# Side-chain swaps in a nanobody against a polyketide cyclase

The target is a bacterial polyketide cyclase.

Target sequence: MMQVQHVSRYIHRSPSEVQAFAANPANLPQWAAGLAGSEVTRDGERWLATAPFGRVSIRFCADNPFGVMDHDVELEDGTLFHNPMRVVPNGEGSELTFTLFRQADMSDEQFAADRQAVENDLETLKALLEGPAATSES

Starting nanobody, numbered sequentially along the chain: QVQLVESGGGLVQAGGSLRLSCAASGSISSFGIMGWYRQAPGKERELVAAIYIGTGRTYYADSVKGRFTISRDNAKNTVYLQMNSLKPEDTAVYYCAAQGYRTLEAYWGQGTQVTVSS

In silico complex, binder last:
């Protein structure tokens, strides 16, 4: 059993709008700070990026109408992170949730830093989706 | 926001030694990995050495193995690069880098110049 934390944000956009943007790996550099400034390139069914300390492979779940955006991140040394990410309706907008699992070799300080980074990334994603370019005229 | 500040660069004759320091403004125990990159003029930036903060495992580029040693001092929030038997080919700006354990978010220092004269 792994220790887990759920990090969520309300986004004032429809669930389909949120999923369309956040499930597209080409958009990751816009909101995932760990990939900012990296090229994310498609390689068949996976996407490749370069982090400072090695290559990263990213694979999203299949396209679906259920708001599921689960993805795996594999580091060059074979370390694998499973990142469940979901969007559901919440009133006029959406609730986006990221499930953060603690790996067996993570320290308390590493896990807390990972949680904070996810919180920051979700806030960036919220700002992008709610920003002036995405603002509805309604 | 963690800041990384390098020091210890300078001019040294071939065969000499330098010790680079990278001081973090906060605790380094929150990172997954820290290390050193270098970039010579007109060349691509290359990873020189790295240390995994949790385990202490190290990595070295083939060009520096046996000459360079990376180490850390958690109490001082500092990572060191001991550079021995320096060659003119080691001339570059050396950058300290740190990366989160899972999120891959990177932090970079401003760089310190190392110049090895023949």
């Amino acid at each position: 059993m792994m220790q887990v934390q759920h990090v969520s944000r309300y986004i004032h956009r429809s669930p389909s709008e949120v999923q369309a943007f956040a499930a597209n790996p080409a958009n990751l550099p816009q909101w995932a700070a760990g990939l900012a400034g990296s090229e994310v390139t498609r390689d068949g069914e996976r996407w490749l990026a370069t982090a400072p300390f090695g290559r990263v492979s990213i694979r999203f779940c299949a396209d679906n109408p259920f708001g599921v955006m689960d993805h795996d991140v594999e580091l060059e040394d074979g370390t694998l992170f499973h990142n469940p990410m979901r969007v559901v309706p919440n009133g006029e907008g959406s609730e986006l949730t990221f499930t953060l699992f603690r790996q067996a070799d993570m320290s308390d300080e590493q896990f807390a830093a990972d949680r904070q980074a996810v919180e920051n990334d979700l806030e960036t994603l919220k700002a992008l989706l709610e920003g002036p370019a995405a603002t509805s005229e309604s | 926001q963690v800041q990384l500040v390098e020091s210890g660069g300078g001019l040294v004759q071939a065969g000499g030694s330098l010790r680079l320091s990278c001081a973090a403004s906060g605790s380094i125990s929150s990172f997954g990995i820290m290390g050193w990159y270098r970039q010579a003029p007109g060349k691509e930036r290359e990873l020189v050495a790295a240390i995994y903060i949790g385990t202490g495992r190290t990595y070295y580029a083939d060009s520096v193995k046996g000459r360079f040693t990376i180490s850390r001092d958690n109490a001082k929030n500092t990572v060191y690069l001991q550079m021995n038997s320096l060659k003119p080919e080691d001339t570059a700006v050396y950058y300290c880098a740190a990366q989160g354990y899972r999120t891959l978010e990177a932090y970079w220092g401003q760089g310190t110049q190392v110049t090895v004269s023949s």

All structures and binding effects here are predicted by computation, and none is measured in a lab.

## The three CDRs, from target F53 to E109

Given S29G and Y52F, predicted binding rises. In CDR2, binder Y52 only grazes target D77, while F52 rests against it, so losing the hydroxyl may let the ring sit closer. CDR1 position 29 stays peripheral. Binder S27 gains a hydrogen bond to target E109, and binder R102 loses its salt bridge to target D114. Neither swap is tested alone, but together they give the best design so far.

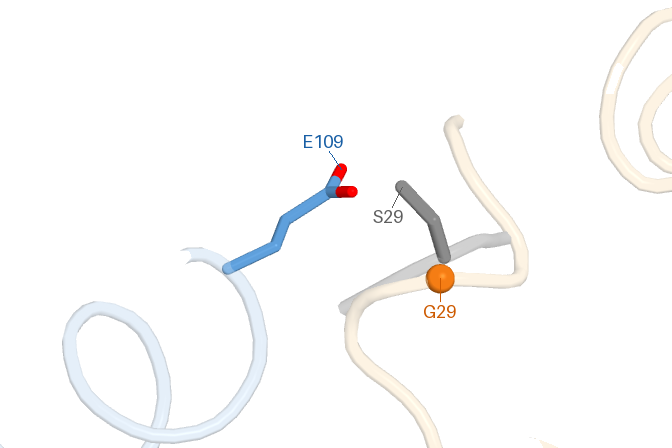
S29G near target E109, with the old side chain in gray, the new residue in orange and target residues in blue. Here and below, any dashes link polar atoms that lie close in one sampled model; the text follows the consensus of the predictions, so the two can differ.

Here is the prediction for E105I and A106L: binding is sharply down. The original CDR3 residues lie against target A33 and P52, respectively. The mutant has no reliable pose, so contacts cannot explain the drop. Both swaps are set aside.

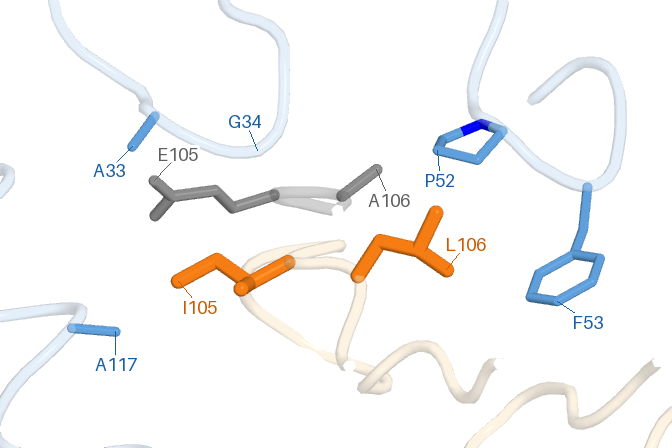
E105I and A106L with target A33, G34, P52 and F53.

After I33V and Y101L, the binder is predicted to bind tighter. In CDR1, V33 keeps the contact with target F53. In CDR3, Y101 reaches target F81, Q103, M106 and Q110 and hydrogen-bonds to D105, whereas L101 keeps only F81. The pose shifts: binder T55 hydrogen-bonds to target D77 and binder L104 meets target V73, while binder S27, F31 and R57 lose polar contacts. The smaller side chains may allow better seating overall. Both carry forward.

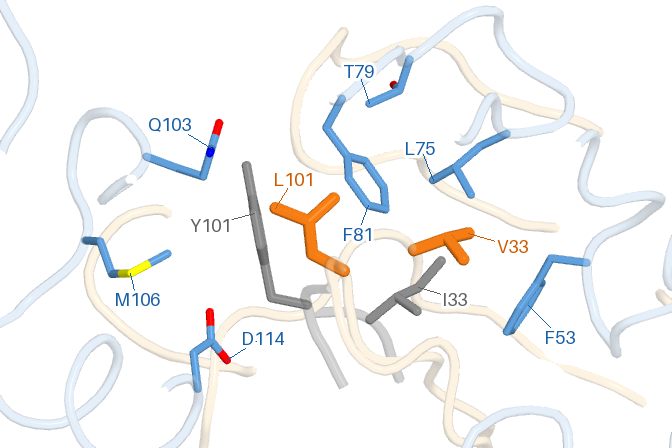
Y101L and I33V with target F53, F81, Q103 and M106.

G29S with S30I in CDR1 strongly disfavors binding in the model. Both original residues only skim the target around Q110 and D114. S29 remains marginal, I30 leans on target E109, and binder R102 regains its salt bridge to target D114. Those gains leave the drop unexplained, and neither swap stays.

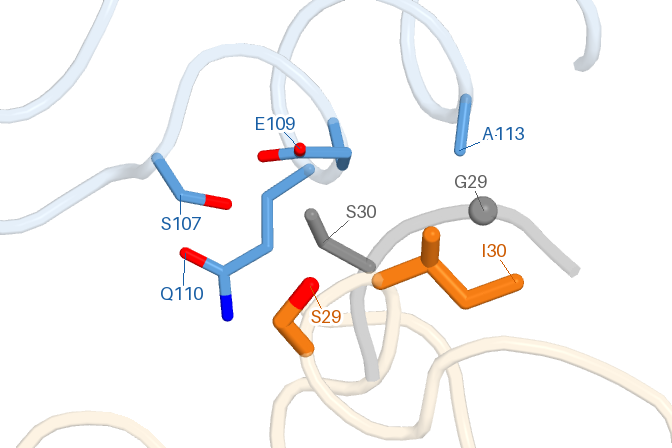
S30I and G29S near target S107, E109 and Q110, with the old binder laid onto the new pose.

## CDR3 and its neighbors at target P52 and F81

With G54K and A106L, predicted affinity holds about steady. In CDR2, K54 reaches target T79, where glycine has no lasting contact. L106 extends alanine's contact with target P52 to F53. However, binder framework residues Y37 and W108 stop nestling against target P52, so gains and losses may cancel. The best design so far is unchanged.

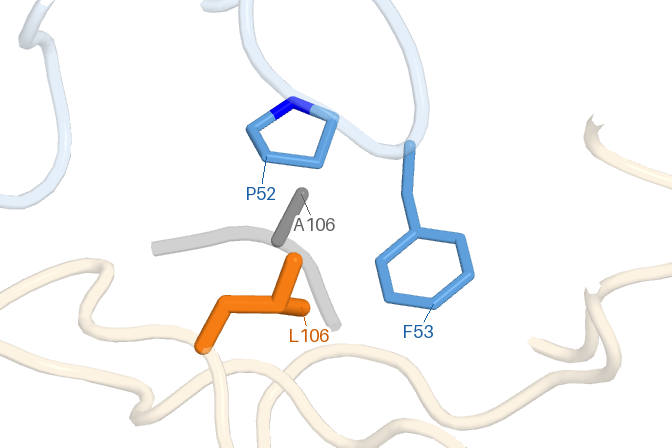
A106L beside target P52 and F53.

If L101A and L104Y are made, the binder is expected to bind much worse. These CDR3 leucines cover hydrophobic surface: L101 meets target F81, and L104 meets target L35, V56 and V73. Alanine could leave a gap and tyrosine could crowd its site, but the mutant lacks a dependable pose to check this against. Both leucines stay.

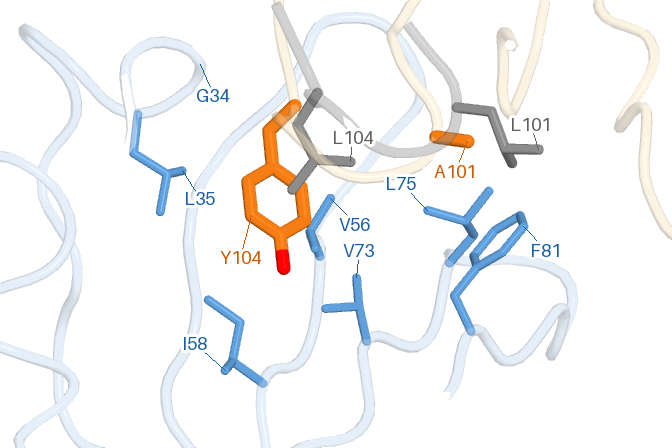
L104Y and L101A with target L35, V56, V73 and F81.

Given G35L and R102M, computed binding drops steeply. Binder R102 lies along target F81, F98 and L100 and hydrogen-bonds to N83. M102 keeps F81 and L100 and touches D114, but cannot replace that bond. The new CDR1 leucine presses on target F53, while binder L47 loses F53 and binder Y37 loses its hydrogen bond to the target P52 backbone. Crowding, lost polar contacts or both may be responsible. The pair is discarded.

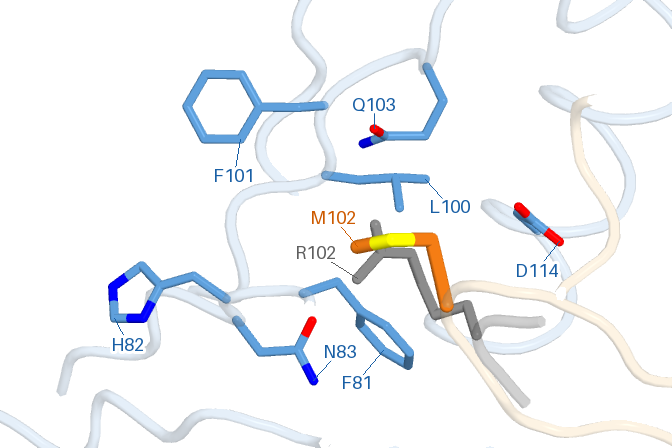
R102M among target F81, N83, L100 and D114.

The prediction for G54K, E105I and A106L together is that binding is up. K54 again reaches target T79, and L106 spans target P52 and F53. Position 105 moves from target G34 as glutamate to A33 as isoleucine, and binder S30 gains a hydrogen bond to target Q110. All three swaps enter the best design so far.

Since G54K with A106L is neutral, E105I makes the difference here, plausibly because a nonpolar side chain suits the target alanine. Background matters, though: E105I with A106L fares badly in the binder that still has I33, G54 and Y101.

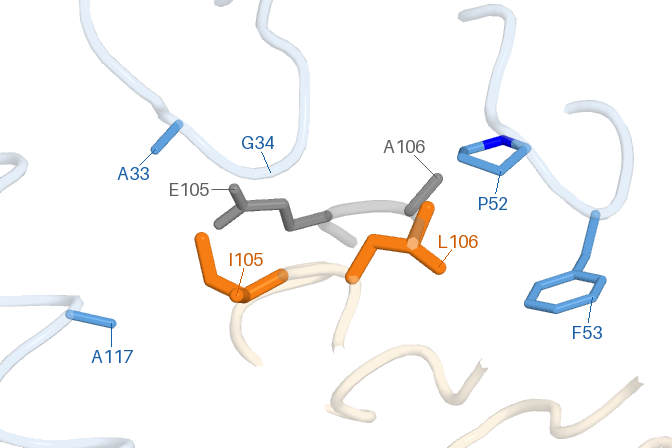
A106L and E105I with target A33, G34, P52 and F53.

## The loops facing target Q110, D114 and L75

After S30M, F31Y and L101D, the binder is predicted to bind far more loosely. M30 still touches target M106 and Q110 but loses serine's hydrogen bond to Q110. Y31 loses phenylalanine's faint contact with that same residue. D101 gives up target Q103 and puts a charge against target F81, probably a poor substitute for leucine. None is kept.

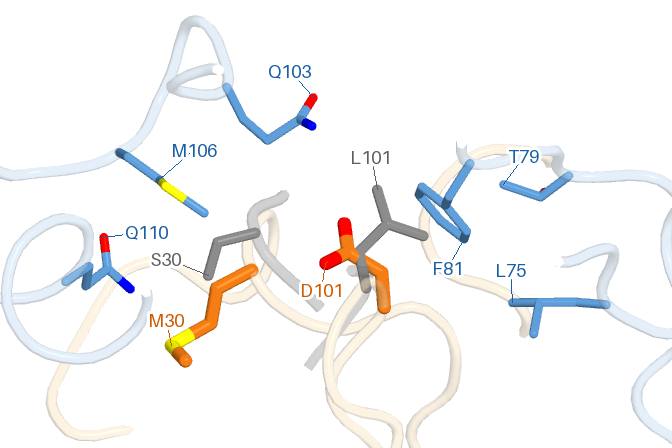
S30M and L101D with target F81, Q103, M106 and Q110.

The combination of S30L, L101Y and I105P heavily disfavors predicted binding. It removes the hydroxyl that bonds to target Q110, restores a bulky ring by target F81 and constrains the CDR3 backbone by target A33. No credible pose emerges to separate these effects, and all three are dropped.

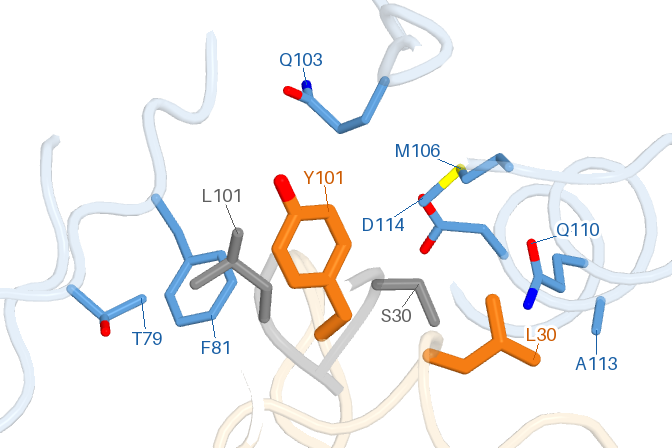
L101Y and S30L with target F81, Q103, M106 and Q110.

With F52Y and L106P, modelled affinity falls. Y52 keeps target L75 and D77 and adds a hydrogen bond to the target F53 backbone, but loses target E76, as does binder R57. P106 keeps target P52 but loses F53. The new bond apparently does not make up for the lost contacts, so F52 and L106 stay.

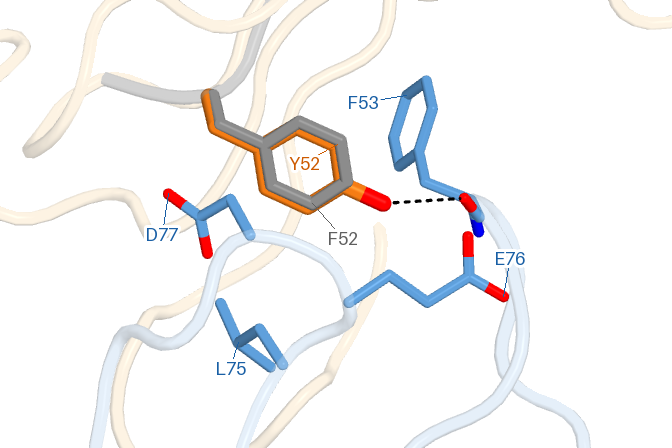
F52Y with target F53, L75, E76 and D77.

If T103A and L106P are made, the binder is expected to bind far worse. In CDR3, T103 sits against target D114 and A117, while alanine only brushes G34 and A117. Proline again misses target F53, and binder R102 loses target F81. Shortening both side chains probably loosens the loop's fit. Neither carries forward.

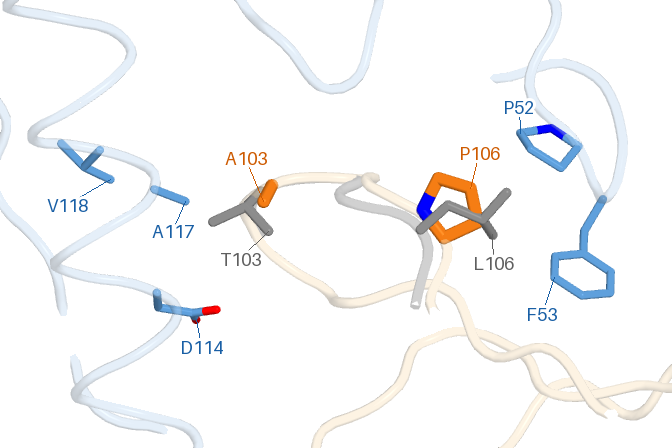
T103A and L106P with target P52, F53, D114 and A117.

## Around the target's G34 and F53 loops and Q110 helix

Given K54G and Q99R, predicted binding drops. G54 gives up target T79. In CDR3, Q99 lies against target F53, whereas R99 hydrogen-bonds to the target backbone at G34 and P52. Binder Y37 switches its backbone partner from target P52 to F53, and binder F52 loses target L75. The new bonds may come at the expense of packing, and the mutant is set aside.

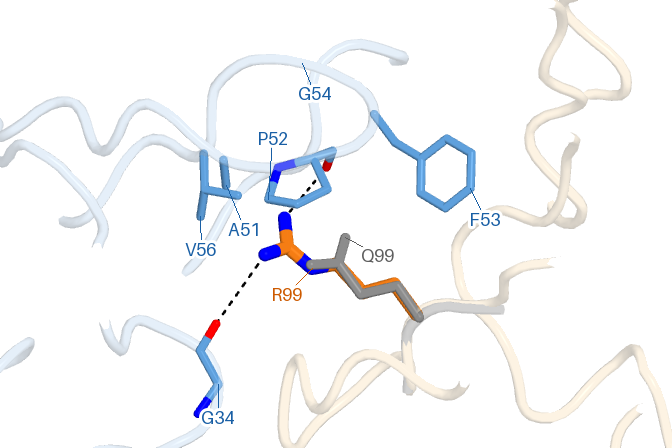
Q99R with target G34, P52 and F53.

For S30Q, G32R and L104Y, the prediction is that binding is far down. The swaps enlarge binder S30 by target Q110, G32 near target L75, and L104 against target G34 and L35. Crowding is plausible, but there is no trustworthy pose to confirm it. None stays.

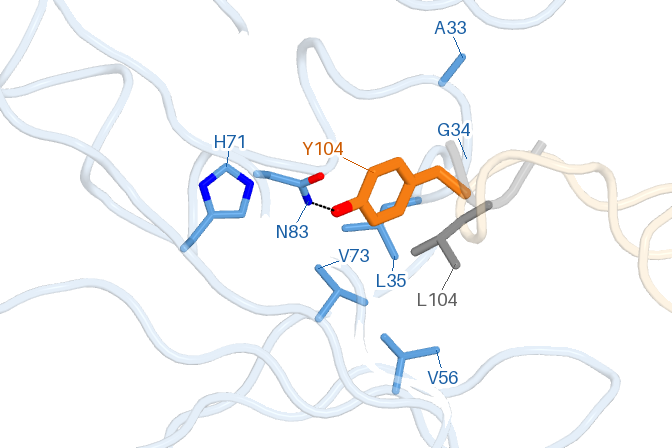
L104Y with target G34, L35, V56 and V73.

After S30R and Q99V, the binder is expected to bind much more loosely. R30 forms a salt bridge with target D114 but loses serine's M106 contact and Q110 hydrogen bond. V99 still touches target F53, though binder L106 no longer does. The salt bridge does not rescue the pair, which is discarded.

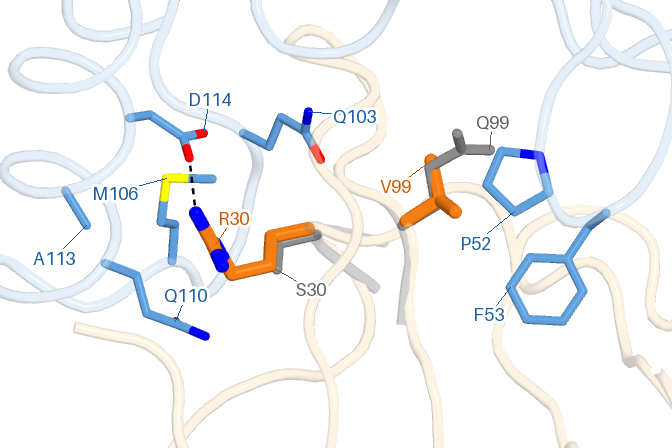
S30R and Q99V with target F53, M106, Q110 and D114.

S30M with G35T strongly disfavors binding in the model. Methionine removes the hydroxyl that bonds to target Q110, and threonine adds bulk where glycine just skirts target F53. The pose is too uncertain to show which matters, so S30 and G35 stay.

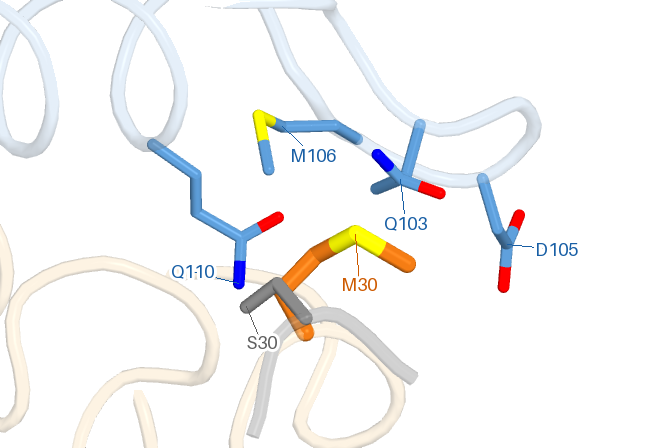
S30M near target Q103, D105, M106 and Q110.

## What this target wants from a binder

The best design overall carries S29G, I33V, Y52F, G54K, Y101L, E105I and A106L. Its predicted binding is far better than the starting nanobody's, with moderate confidence in the modelled interface.

Final sequence: QVQLVESGGGLVQAGGSLRLSCAASGSIGSFGVMGWYRQAPGKERELVAAIFIKTGRTYYADSVKGRFTISRDNAKNTVYLQMNSLKPEDTAVYYCAAQGLRTLILYWGQGTQVTVSS

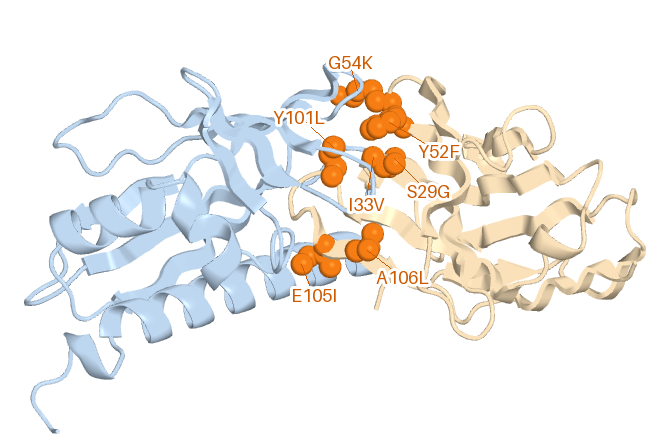
The final complex, with the target in pale blue, the binder in pale orange and the changed side chains as orange spheres.

The predictions favor a largely hydrophobic cradle for target F53, formed by binder V33, Y37, L47, A50, A97, Q99 and L106, with Y37 hydrogen-bonding to the target P52 backbone. In CDR3, they favor leucine at 101 against target F81, leucine at 104 by target G34 and L35, and isoleucine at 105 by target A33. Binder R102 adds a hydrogen bond to the target H82 backbone, and binder T103 meets target D114 and A117.

In CDR2, they favor phenylalanine at 52 against target L75 to D77, with binder T55 and R57 supplying hydrogen bonds nearby and binder K54 reaching target T79. In CDR1, they favor small residues: glycine at 29 and 35, and serine at 30 to bond with target Q110.

The predictions argue against larger residues at binder positions 30 and 35, alanine or aspartate at 101, tyrosine at 101 or 104, and proline at 106. Each is tested alongside other swaps, so individual blame is uncertain. They also caution against keeping a mutant just because it gains a salt bridge or hydrogen bond, since several that do are predicted to bind worse.